The starting design is a 65-residue minibinder that lays two helices across strands and loops of its target, a DUF2513 domain-containing protein from Clostridium. Every structure and binding effect described here is computed, and none is measured.

Target sequence: MKLNNDCIRDILLYVEKNTTYEYPFASAEDLISHLTQYDKDTINYHIRKAHQGGLIDAINYRDGVPLDISFLSWKGHEYIDTIRDDKVWGKLKDLTKDIASVSLPLLVKLAEDVIKSFLAE

Starting binder: NELVRQRRERFMYYAGAYAKARDRYEEARENGGPDLAKYRRIEEEMFAKYETAKAQFLAAYEAAQ

Predicted complex (target, then binder):
């Protein structure tokens, strides 16, 4: 399955909104029900990729299926804070549209550069 | 709320314990270790404890809202 960076962004925003110190997990089932623009297999794939990419601290799986998603990691918070703004996100997608493969670490670095260029002006 | 805090701590404890039991069972499945049935049973037991602790936490959390 091809990596969908919009799906990753939507998952991270959902997890940030729905987790707190007092309520430290988001349900994967609820996330799937909320993000109806993606099918279940797409969401489950991207939850795993966000975890493998170090953006989510922990996931409890059963039989390979995500059940409960913990907090965003520190890197996950940095990433989502960088790309939360729709203008920044649109520009990142435009800058990377002709690149055959863009890793999450590279995308995070590019997002920081985009923000930095706005502040330098 | 103290009950919510205690239930959250138990849920987080068993979430970690289940993750460890699951990883050990999956490793034994993949590598063909000698105690596969034992690790499967432990994984099932820890999942049940995790689900119970989760339900107890959610009930306490909802009641405190």

On binder helix 1, R8, F11 and M12 rest against the target loop from Y21 to F25, while A15, Y18 and R22 follow the target strand carrying N60, Y61 and R62. On helix 2, E43 and F47 meet target R62, Y50 and K54 engage target D68, and F57, L58 and the binder's own Y61 gather around target Y23. All replacements are in the binder, and each mutant is built on and compared with the incumbent, the best design so far.

With A15F, predicted affinity rises. Alanine offers only a backbone hydrogen bond to target N60. Phenylalanine keeps that bond and spreads its ring over target A58, I59, N60 and D68, probably burying strand surface that a methyl group cannot reach. This mutant becomes the incumbent.

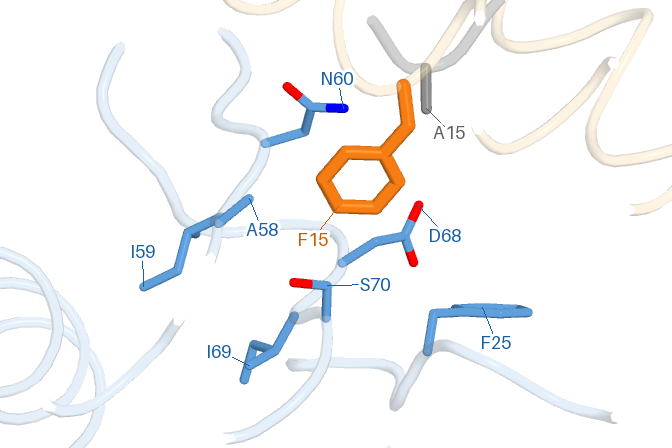
A15F beside target A58, I59, N60 and D68, with the old side chain in gray, the new one in orange and target residues in blue. Throughout, dashed lines are the polar contacts of just the one model drawn; the text counts only contacts that most of the models share.

E43L leaves predicted affinity about the same. The helix 2 glutamate forms a salt bridge with target R62, whereas leucine finds no lasting partner. That charge pair appears dispensable in this setting, though removing it brings no benefit, and the incumbent keeps E43.

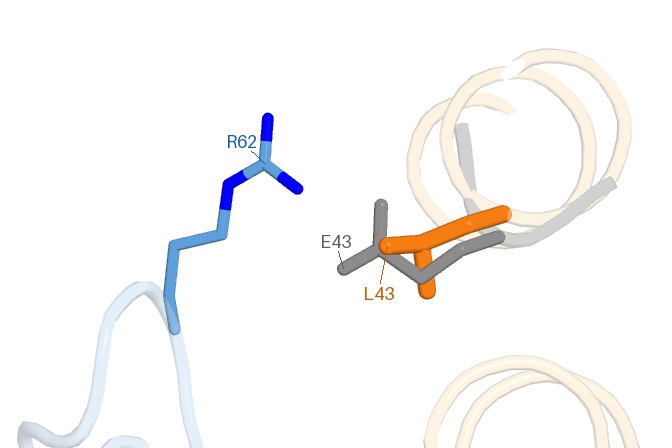
E43L and target R62.

Y18D+F47D makes predicted affinity fall. D18 still touches target N60 but loses tyrosine's hydrogen bond to the backbone of target Y61, and D47 gives up contact with target L67. Both aspartates form salt bridges with target R62, as does binder E51, while E43 loses its own. The new charge pairs seem a poor exchange for the aromatic side chains, although the cost cannot be divided between the replacements.

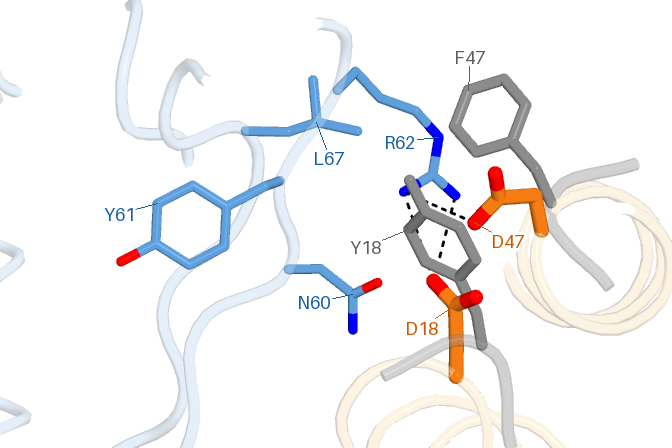
Y18D+F47D among target N60, Y61, R62 and L67.

For F57M, predicted affinity falls. The helix 2 phenylalanine lies against target Y23, P24 and F25, and methionine retains only F25. A flat, rigid ring probably fits the tyrosine and proline of this loop better than a flexible chain does. F57 stays.

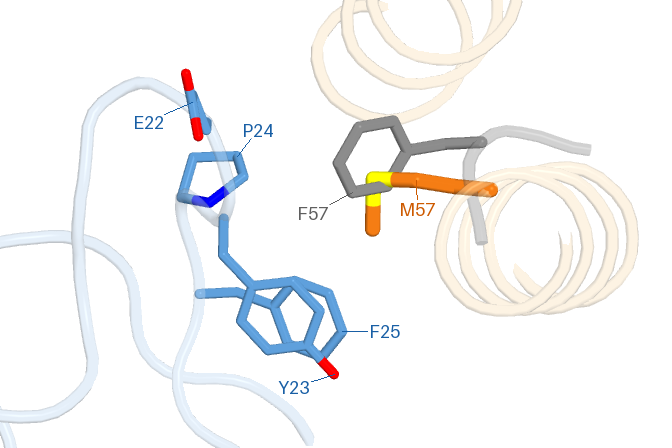
F57M at the target loop from E22 to F25.

E44N+Y50K brings a rise in predicted affinity. N44 hydrogen-bonds to target R62, which the glutamate only grazes. K50 stays against target N60 and turns tyrosine's hydrogen bond with target D68 into a salt bridge, a natural match for an acidic side chain. Elsewhere, binder R8 and R40 gain salt bridges to target E22 and D63 respectively, and binder Y18 settles against target Y61. This mutant alone cannot say which replacement matters, and both pass into the new incumbent.

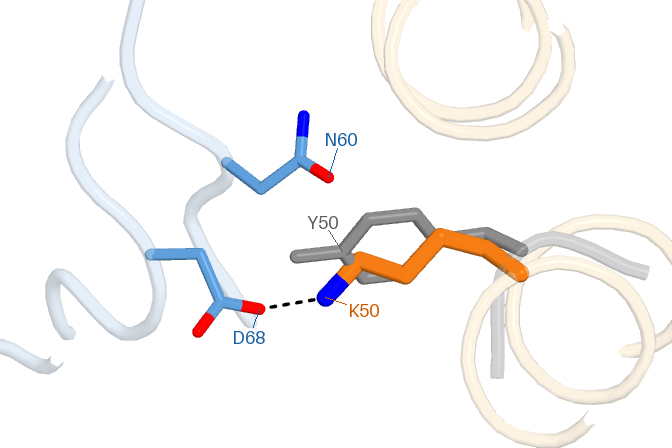
Y50K with target N60 and D68.

After K54R, predicted affinity is essentially unchanged. Either side chain leans on target F25 and D68 and forms a salt bridge with the latter, so a long, positive residue seems sufficient. The bridge from binder R8 to target E22 disappears without evident cost. The incumbent retains lysine.

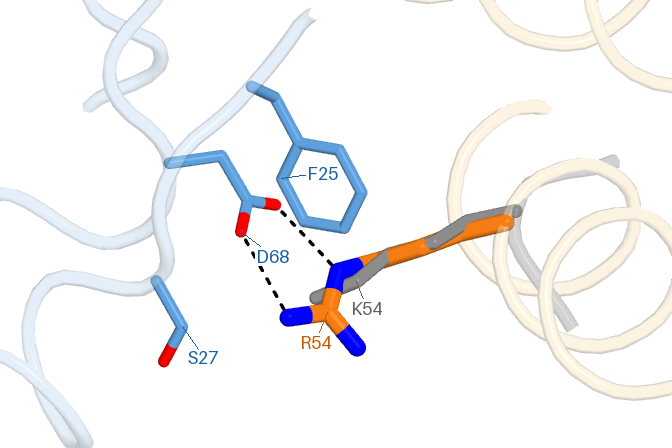
K54R near target F25, S27 and D68.

With F15I+Y18I, predicted affinity falls sharply. In the incumbent, F15 covers target A58, I59, N60, D68 and S70, while Y18 lies on target N60 and Y61 and bonds to the latter's backbone. The mutant cannot be placed reliably on the target, so its contacts are unknown. Shorter, branched side chains may leave helix 1 too little grip on the strands, and neither is adopted.

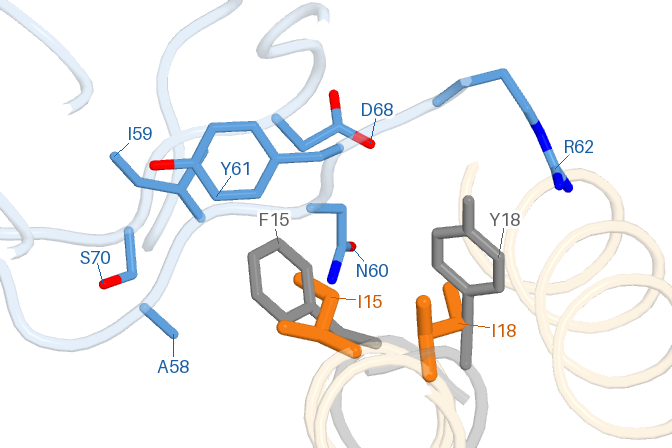
F15I+Y18I with target residues A58 to R62, D68 and S70.

F57Y+L58Q produces a large fall in predicted affinity. Both new side chains touch target Y23 and add hydrogen bonds, Y57 to the backbone of target E22 and Q58 to Y23 itself. However, position 57 leaves target P24 and position 58 leaves target F25, and binder M12 and K54 also lose their packing on that loop. Nonpolar contact appears to be worth more here than added polar bonds, though the replacements are not tested separately.

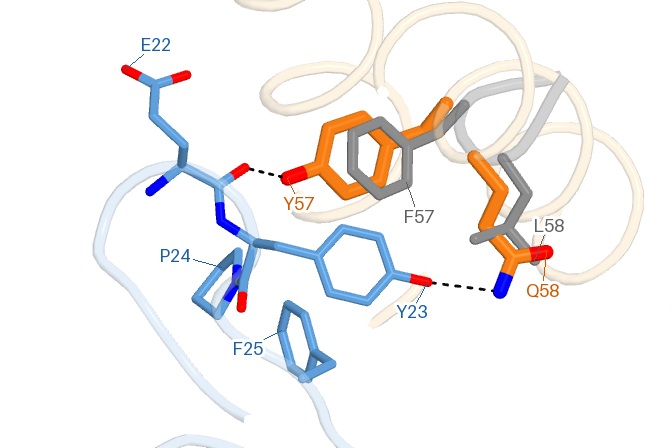
F57Y+L58Q against target E22, Y23, P24 and F25.

In the F15I+L58M mutant, predicted affinity falls steeply. I15 touches only target F25, with the strand packing and the backbone bond to target N60 gone. M58 holds target Y23 but releases F25, and binder R8 loses its bonds to target Y21 and E22. The contacts suggest position 15 as the larger problem, without ruling out a cost from methionine. The incumbent stands.

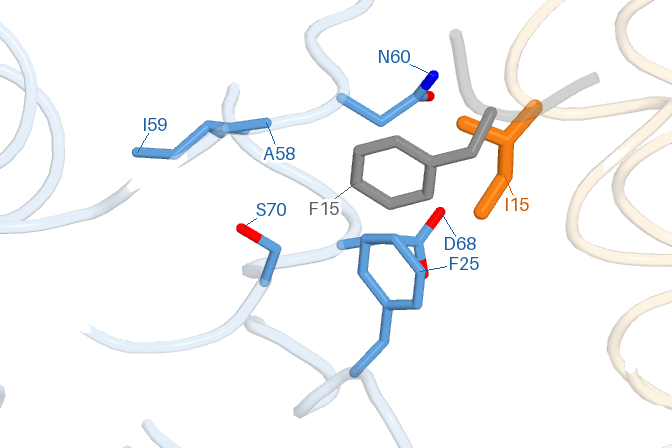
F15I amid target F25, A58, I59, N60, D68 and S70.

K50G+L58A causes predicted affinity to fall a long way. Glycine has no side chain to replace lysine's packing on target N60 or its salt bridge with D68. Alanine scarcely reaches target Y23, where leucine covers both Y23 and F25, and binder R8 again loses its bonds to the loop. Helix 2 is pared back at separate sites, and glycine may also loosen the helix itself, so either replacement could be responsible.

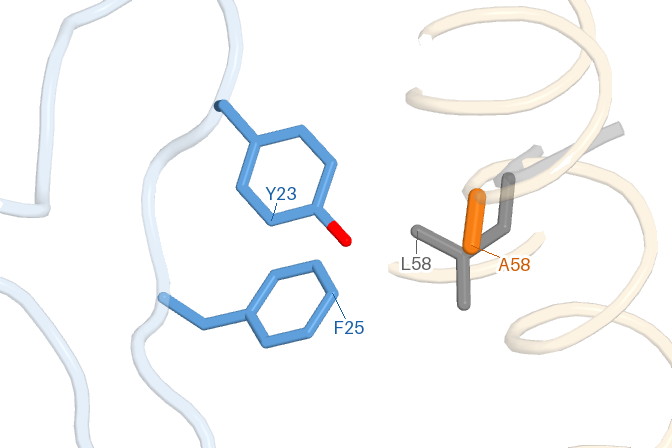
L58A next to target Y23 and F25.

Y61W has little effect on predicted affinity. Near the end of binder helix 2, tryptophan rests on target E22 and Y23 just as tyrosine does, while the bridge from binder R8 to target E22 drops out. The larger ring finds no new partner and is not carried forward.

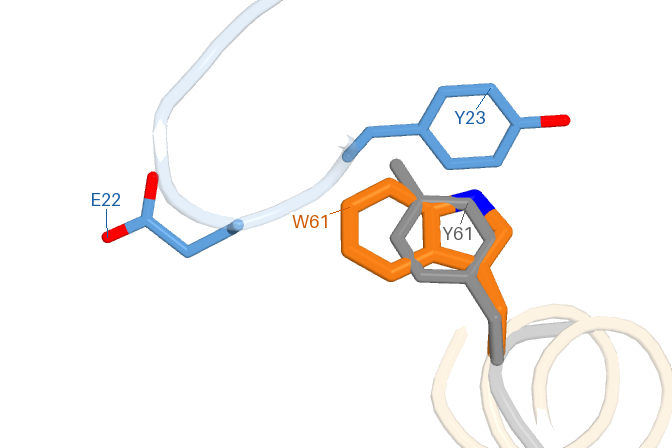
Binder Y61W with target E22 and Y23.

With R40K+E43N, predicted affinity holds level. Lysine makes no stable target contact, giving up arginine's salt bridge with target D63 but also its closeness to the positive target R62, and these effects may offset each other. Position 43 only brushes R62 before and after. The incumbent remains as it is.

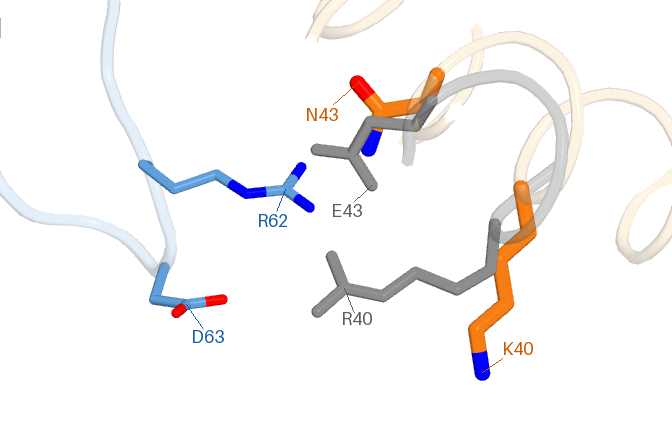
R40K+E43N near target R62 and D63.

For F15T, predicted affinity falls heavily. No dependable bound arrangement emerges to compare with phenylalanine's broad coverage of the target strands. Because this replacement comes alone, it shows that position 15 matters in its own right. Threonine, like alanine and isoleucine, presumably lacks the reach and flat face to span from target A58 to D68.

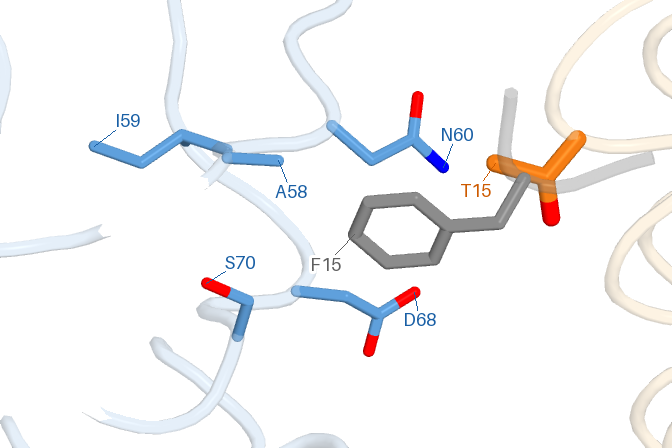
F15T with target A58, I59, N60, D68 and S70.

Y61H keeps predicted affinity roughly where it is. Histidine loses tyrosine's contact with target E22 but stays on target Y23. Together with the tryptophan result, this suggests that the position tolerates rings of different size and polarity. The binder keeps its tyrosine.

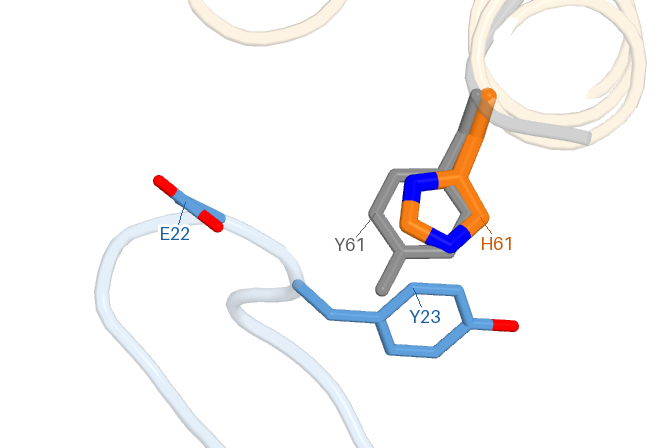
Binder Y61H beside target E22 and Y23.

R22Y makes predicted affinity rise. The helix 1 arginine only skims target Y61, D63 and G64, whereas tyrosine lies against target Y61 and R62 and hydrogen-bonds to the backbone of G64. Meanwhile binder E43 comes close to the likewise negative target D63, and R8 loses its bridge to target E22. The gain could reflect the closer fit or the removal of a positive charge near target R62. Y22 joins the incumbent.

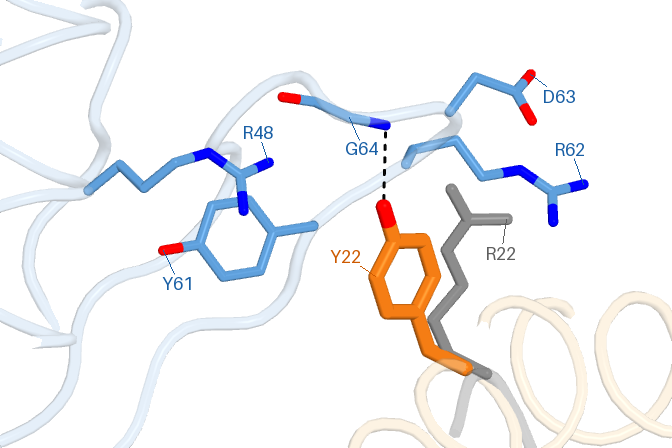
R22Y among target R48, Y61, R62, D63 and G64.

With E43A, predicted affinity falls by a wide margin. In this incumbent the glutamate forms a salt bridge with target R62, and alanine makes no persistent contact. The binder shifts on the target, with F15 losing target I59 and Y22 losing target R62. Since leucine and asparagine are tolerated here in earlier backgrounds, the missing charge alone is an incomplete explanation. Side-chain size or the presence of Y22 may matter, but the contacts do not settle it. E43 stays.

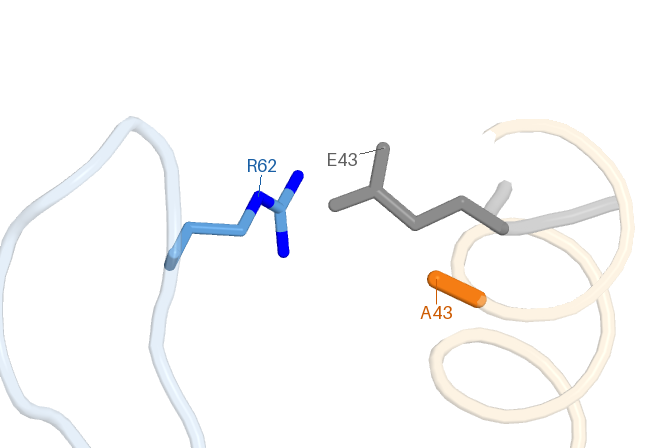
E43A and target R62.

N44E leaves predicted affinity much the same. Restoring the starting glutamate trades a hydrogen bond to target R62 for a salt bridge, while binder R40 loses its bridge to target D63 and Y22 comes off R62. This indifference suggests that Y50K supplies most of the benefit of E44N+Y50K, although the background now differs. N44 is retained.

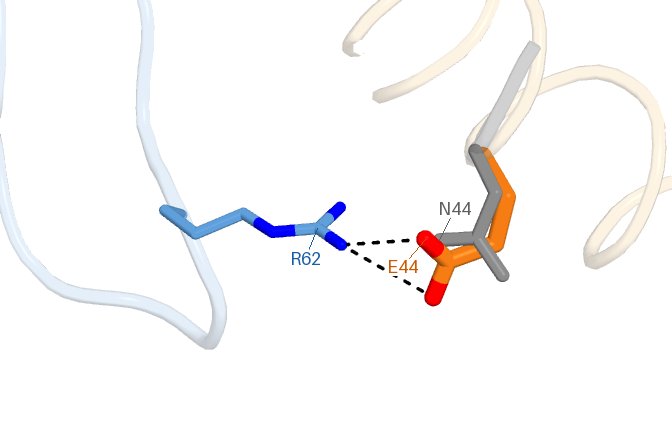
N44E alongside target R62.

For Y18F+K50R, predicted affinity shows no clear change. F18 keeps the packing on target N60 and Y61 without the hydroxyl's bond to the backbone, and R50 reproduces lysine's contacts with target N60 and D68. The ring at 18 and the positive charge at 50 therefore look like the useful features, unless opposing effects cancel. Neither replacement is kept.

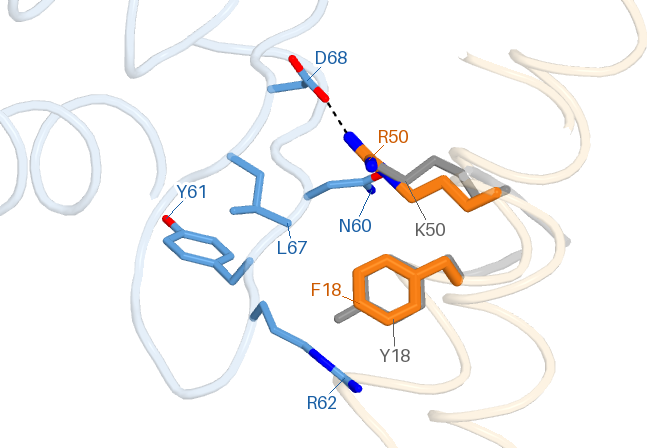
Y18F+K50R with target N60, Y61, R62, L67 and D68.

After Y22T, predicted affinity stays about even. Threonine makes only glancing contact with target Y61 and lacks tyrosine's packing on target R62 and its bond to G64. Those contacts apparently contribute little, so the advantage of R22Y may lie more in removing arginine than in adding a ring. The incumbent keeps Y22.

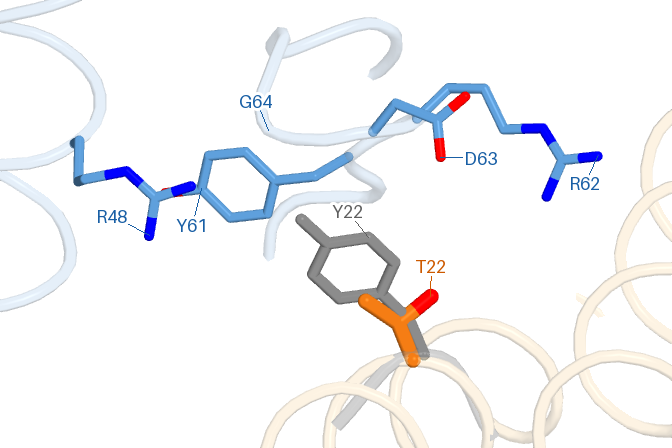
Y22T near target R48, Y61, R62, D63 and G64.

The best design in the series is A15F+R22Y+E44N+Y50K. Its predicted affinity is far above that of the starting design, and its interface is modelled with confidence.

Best binder: NELVRQRRERFMYYFGAYAKAYDRYEEARENGGPDLAKYRRIENEMFAKKETAKAQFLAAYEAAQ

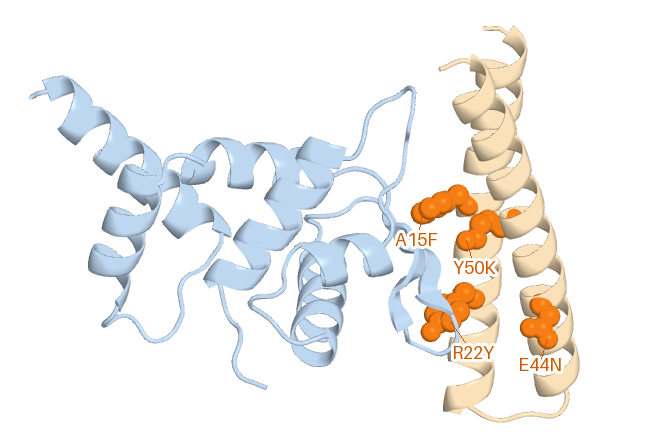
The whole complex, with the target in pale blue, the binder in pale orange and the side chains of A15F+R22Y+E44N+Y50K as orange spheres.

Against this target, the predictions favor a binder anchored by phenylalanine at 15, with its ring across target A58 to N60 and D68 to S70 and its backbone bonded to N60. They also favor aromatic side chains at binder 18 and 47, which cover target N60, Y61, R62 and L67, although the evidence there comes from paired replacements. Long, positive residues at binder 50 and 54 suit target D68, with lysine and arginine serving similarly. The target loop from Y23 to F25 is best matched by phenylalanine at 57 and leucine at 58.

There is more freedom at the edges, where binder 22 accepts tyrosine or threonine, 44 accepts asparagine or glutamate, and 61 accepts several rings. The predictions argue against small or beta-branched residues at 15, arginine at 22, methionine at 57, and alanine at 43 in the best design. They also disfavor exchanging the rings at 18 and 47 together for acids, making 57 and 58 jointly more polar, or trimming 50 and 58 at once. In these models, extra salt bridges and hydrogen bonds do not make up for lost packing on the target's strands and loop.